Biochemist: The target is an amidohydrolase-related domain-containing protein from Austwickia sp.: MNGYVLNDRAVVNAYGLIEDKRFVVGTDWDSSHPTPADQAAFLEAHSWDTFALWHLAVDEGAAEETMARHQFAVGDFTRVHRSALVRCVERARAGQHHVLEEAAQELLHRLDTKAGIDLGK

The starting minibinder is: MRKLTFEELKKEIKKFGKKNGFSEEYIESLIKQMSELYKSFLEDEPEGENIQRYLIGLFFNFVLKLMRVLKFKSKEKAKELKKEYYKILDKYR

Structural biologist: Every structure and binding outcome here comes from computation, not measurement.

Biochemist: In which direction do the binder substitutions G57K and L58I push binding?

Structural biologist: Sharply downward, in the prediction. In helix 3, G57 grazes target V12, Y15 and G16, while L58 rests on V12. The variant cannot be placed reliably. Lysine may not fit where glycine lies so close to the target, though neither substitution is tested alone.

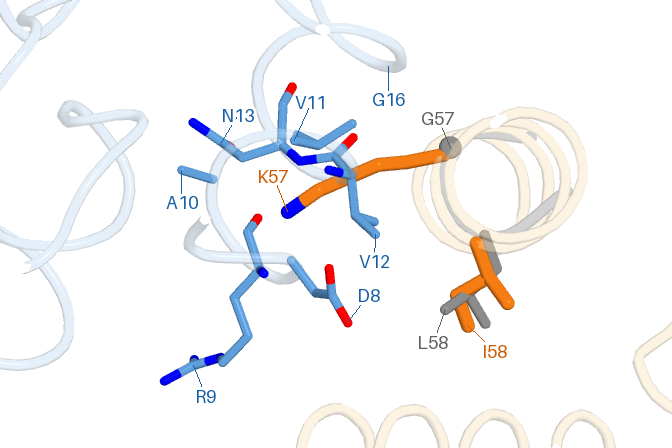
G57K and L58I overlaid on the parent pose near target V11, V12 and G16, with old side chains gray, new ones orange and target residues blue. Only one of the repeated predictions is pictured each time, with dashes for its possible hydrogen bonds; a bond that most other predictions lack is treated as absent in the text.

Biochemist: How does the F6Y, L9A, K71R, Y86D variant bind compared with the parent sequence?

Structural biologist: More weakly, as modelled. R71 forms salt bridges with target E102 and E106, but binder R68 loses its E102 bridge, and D86 gives up tyrosine's packing against target R110. Binder positions 6 and 9 make no lasting target contact, though L9A might loosen the fold.

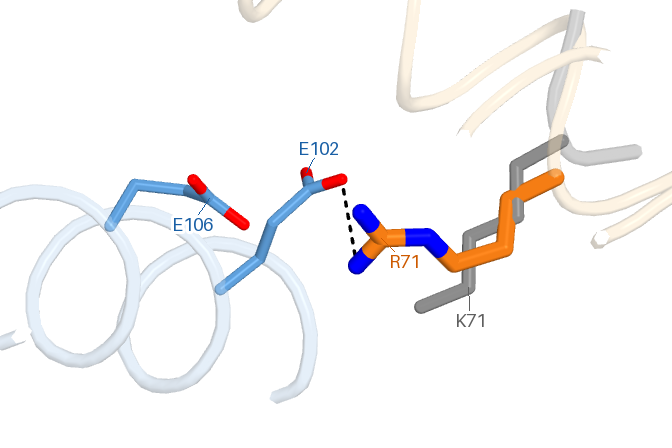
K71R with target E102 and E106.

Biochemist: I need a binder at least as good as the parent sequence. Does S40E clear that bar?

Structural biologist: Yes, it is predicted to match it. Glutamate gives this previously unengaged helix 2 position a salt bridge to target R9, without evident benefit, so it is not kept.

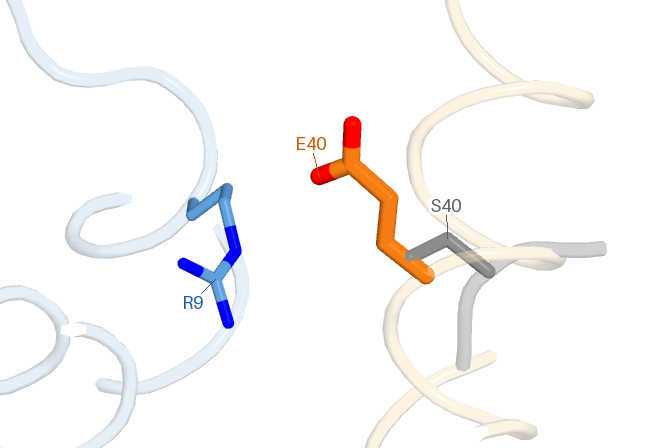
S40E with target R9.

Biochemist: Will the target be bound less tightly after R53H, N61Y, K65N and R68H?

Structural biologist: Yes, far less tightly, by prediction. In the parent, R53, K65 and R68 pair with target D20, D8 and E102 respectively, and N61 nestles against target D8, V11 and V12. No dependable pose emerges, perhaps because helix 3 sheds three positive charges while gaining bulk at 61.

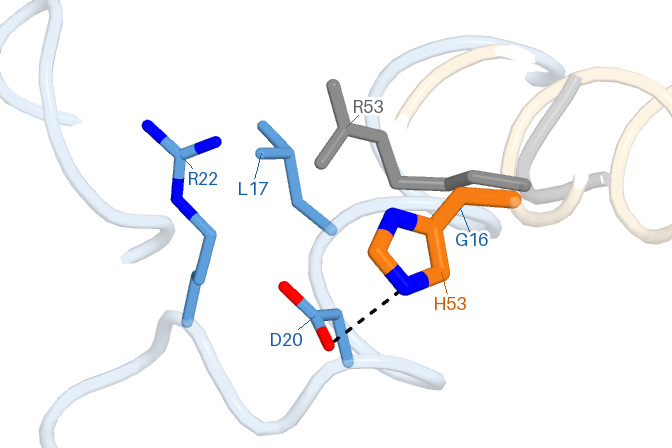
R53H with target G16, L17, D20 and R22.

Biochemist: Which way do G57F, F60M, Y85I and Y86Q move binding?

Structural biologist: Steeply downward, in the model. F60 normally lies against target V11, Y15, E106 and L107, Y85 hydrogen-bonds to target Y15, and Y86 leans on target R110. The variant's placement is uncertain. Losing three rings could be responsible, as could crowding at 57 again.

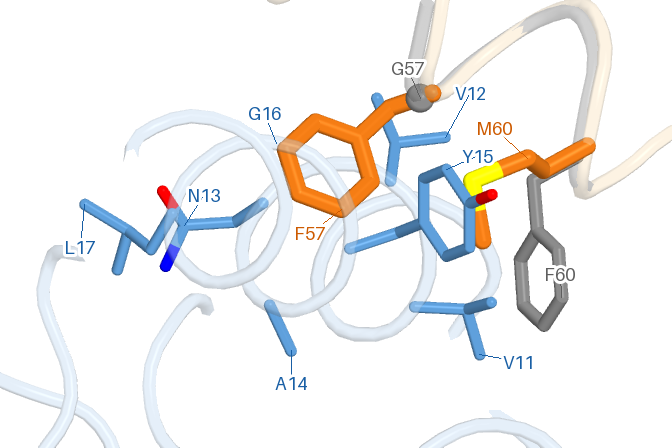
F60M and G57F overlaid on the parent pose near target V11, V12, Y15 and G16.

Biochemist: Describe how E49R binds compared with the parent sequence.

Structural biologist: Predicted binding is about the same. Neither side chain at this loop position steadily engages the target, which probably explains why reversing the charge matters little.

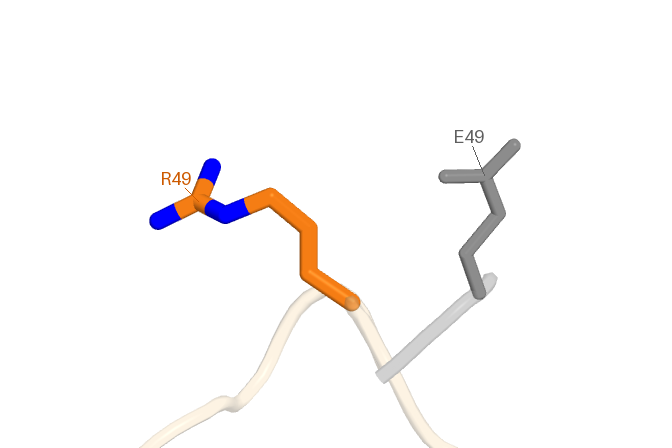
E49R, with the parent overlaid on the new pose and no target residue close enough to draw.

Biochemist: Is R53Q at least as good as the parent sequence?

Structural biologist: No, its predicted binding falls short. Arginine lies along target G16, L17 and D20 and forms a salt bridge with D20, despite target R22 nearby. Glutamine retains only the G16 contact, suggesting that reach and charge matter here.

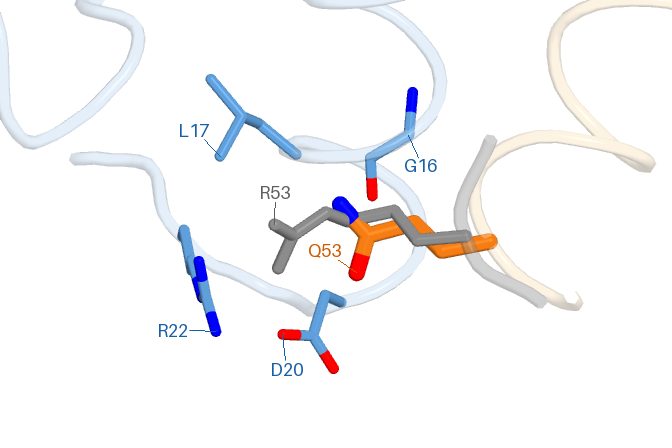
R53Q with target G16, L17, D20 and R22.

Biochemist: Is the target held less tightly after K65R and Y86F?

Structural biologist: Yes, less tightly, as computed. R65 still pairs with target D8, and F86 still rests on target R110, so the contacts do not explain the decline. The starting design remains the parent sequence.

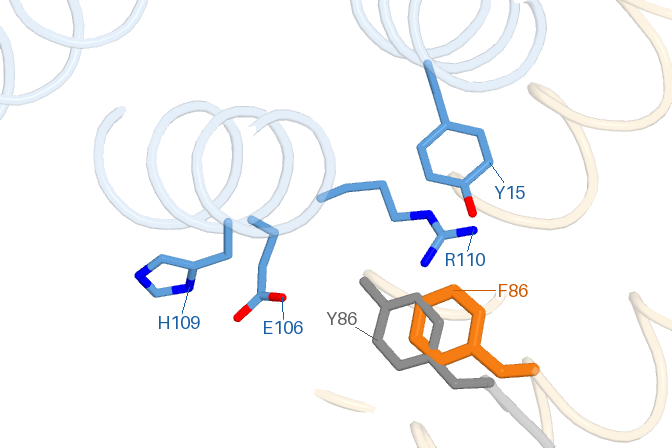
Y86F with target Y15, E106, H109 and R110.

Biochemist: In which direction do Y54F and L89I push binding?

Structural biologist: Upward, in the prediction, and both enter the parent sequence. Either ring at 54 meets target V12, and either side chain at 89, in helix 4, only brushes target Y15, E19 and R110. These contacts leave the gain unexplained.

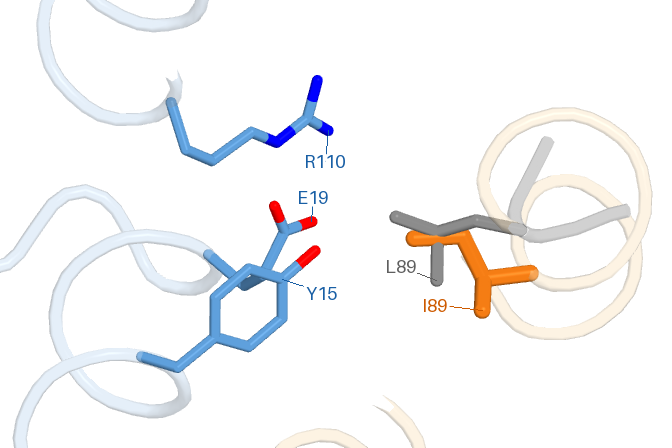
L89I with target Y15, E19 and R110.

Biochemist: How does the L58P, R93K variant compare with this new parent?

Structural biologist: It is expected to bind far more weakly. At the binder's tail, K93 loses arginine's salt bridge to target E19 while staying near the target's positive R110 and K114. P58 contacts target V12, but binder F54 and N61 no longer do. Proline lacks a backbone hydrogen-bond donor and may distort helix 3.

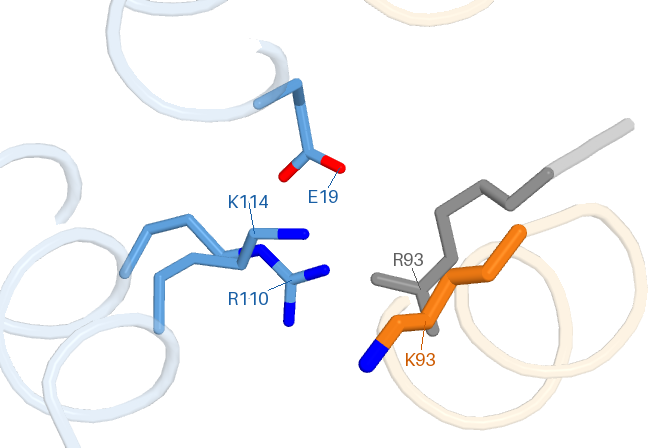
R93K with target E19, R110 and K114.

Biochemist: Does F41Q with K82N at least match the parent sequence?

Structural biologist: No, it falls far short in predicted binding. Q41 in helix 2 gains only a glancing contact with target R9. In helix 4, the shorter, neutral N82 loses lysine's salt bridge to target E106. That loss is a plausible cause, although removing phenylalanine could also disturb the binder's own packing.

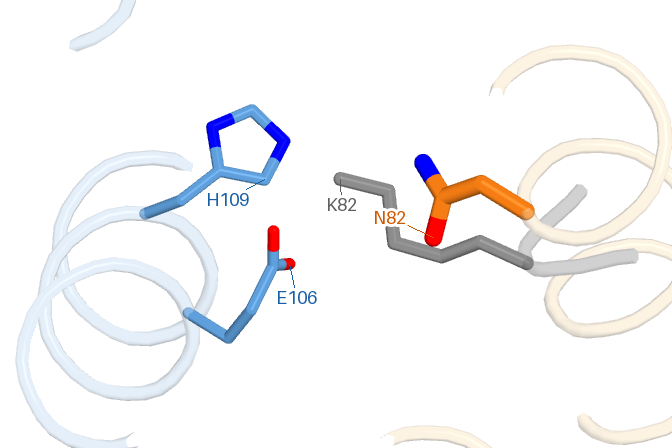
K82N with target E106 and H109.

Biochemist: Will the target be bound less tightly after K82R?

Structural biologist: No, more tightly, the model predicts, and R82 is carried forward. It keeps the bridge to target E106 and adds packing and a hydrogen bond with target H109, which binder Y86 now also engages. Binder Y85 switches its hydrogen bond from target Y15 to E106, and R93 loses target E19. Arginine's broad guanidinium group probably helps by serving two partners.

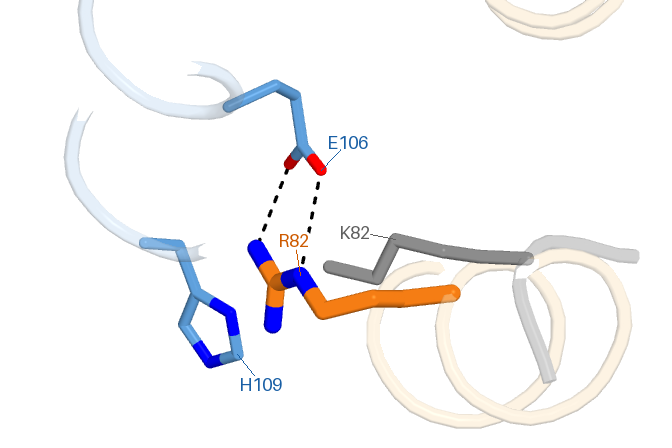
K82R with target E106 and H109.

Biochemist: Where do F41L and R53Q take binding?

Structural biologist: Downward, as predicted. Unlike phenylalanine, L41 settles against target R9 and V12. Q53 trades the salt bridge to target D20 for a hydrogen bond, and binder R82 loses its hydrogen bond to target H109.

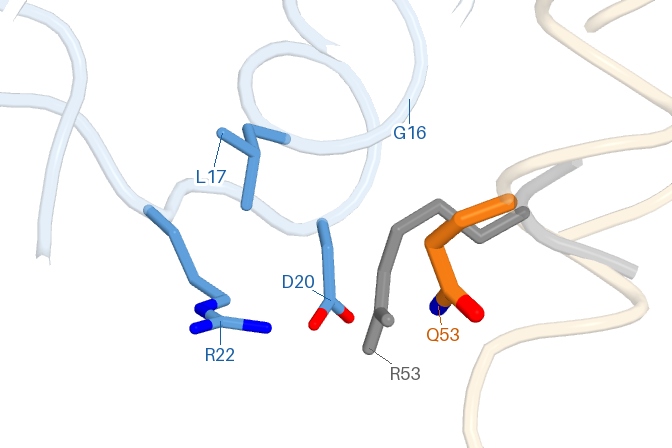
R53Q with target G16, L17, D20 and R22.

Biochemist: How does F41L alone compare with the parent sequence?

Structural biologist: Its modelled binding is about equal, so F41 stays. Leucine again meets target R9 and V12, and binder R82 again loses that hydrogen bond. This points to R53Q as the liability in the previous trial.

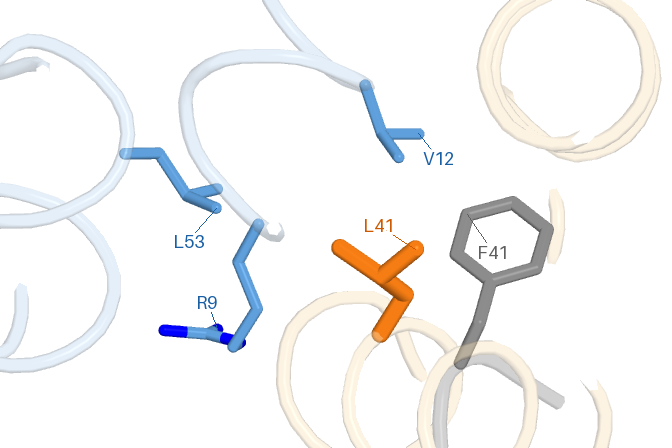
F41L with target R9, V12 and L53.

Biochemist: Does the F54Y, I56R, L64A, Y85F variant clear the parent's bar?

Structural biologist: Yes, it surpasses it in predicted binding and becomes the parent sequence. The restored Y54 still meets target V12. R56 exchanges isoleucine's packing on target Y15 and E19 for a salt bridge to D20. A64 relinquishes target A103 and E106, while F85 swaps a hydrogen bond to target E106 for packing against Y15. A second arginine beside the target's D20 may help, but no substitution can be credited individually.

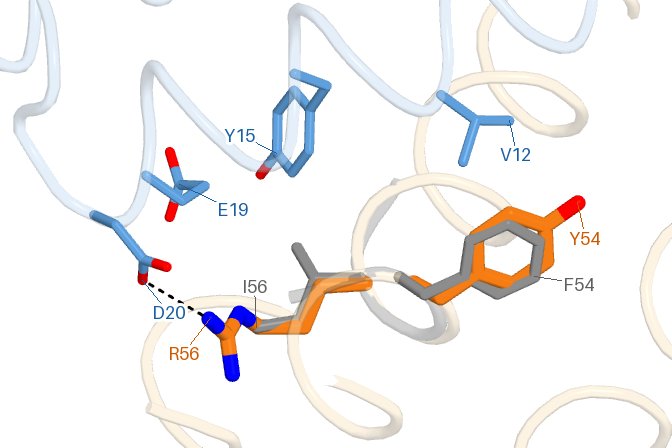
I56R and F54Y with target V12, Y15, E19 and D20.

Biochemist: Is the target bound less tightly after E49R and K71R?

Structural biologist: No, about equally tightly, by prediction, and neither is kept. Position 49 remains unengaged, and K71 already bridges target E102 and E106 in this parent, so arginine repeats the same pairing.

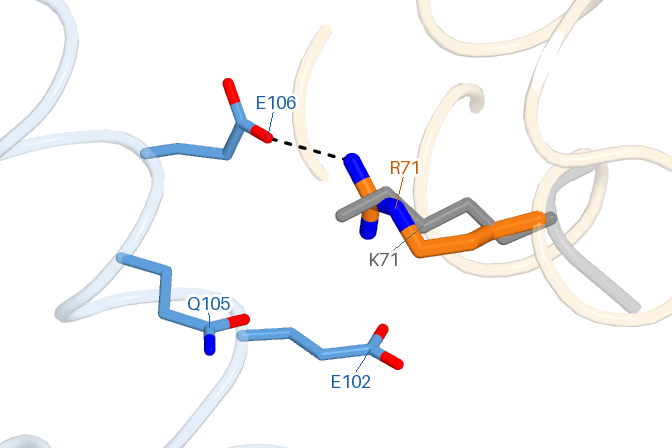
K71R with target E102, Q105 and E106.

Biochemist: Which design is best overall?

Structural biologist: The one carrying I56R, L64A, K82R, Y85F and L89I. Its interface is confidently modelled, and its predicted binding is far better than the starting design's.

Its sequence is: MRKLTFEELKKEIKKFGKKNGFSEEYIESLIKQMSELYKSFLEDEPEGENIQRYLRGLFFNFVAKLMRVLKFKSKEKAKELRKEFYKIIDKYR

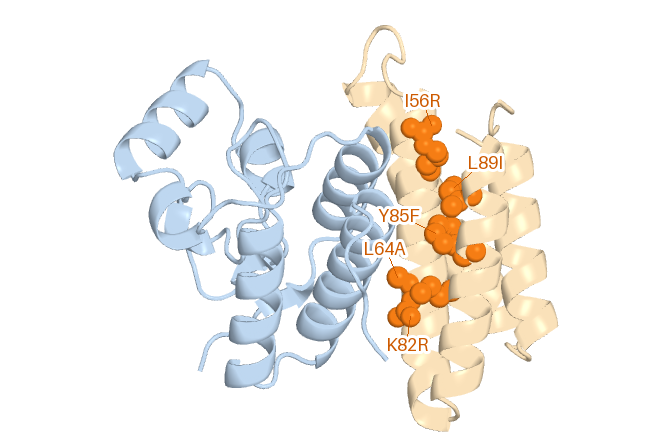
The whole final complex, with the target pale blue, the binder pale orange and side chains that differ from the start as orange spheres.

Biochemist: What does this target want from a binder?

Structural biologist: The predictions favor a close-packed center bordered by positive charges. Centrally, binder Y54, F60, N61 and F85 cover the target's V11, V12, Y15 and L107, mostly with aromatic rings. Around them, arginines at 53 and 56 meet target D20, K65 meets target D8, and K71 meets target E102 and E106. In helix 4, R82 spans target E106 and H109, while Y86 engages target H109 and R110. Arginines at 53 and 82 have the clearest support, each from a single substitution.

The predictions disfavor glutamine at 53 and, on evidence from combined substitutions only, bulk at 57, proline at 58, asparagine at 82 and replacing Y86. Extra contacts from 40 or 41 bring no predicted gain, so the favored design keeps glycine at 57, rings on the hydrophobic patch and long, positive side chains facing the target's acids.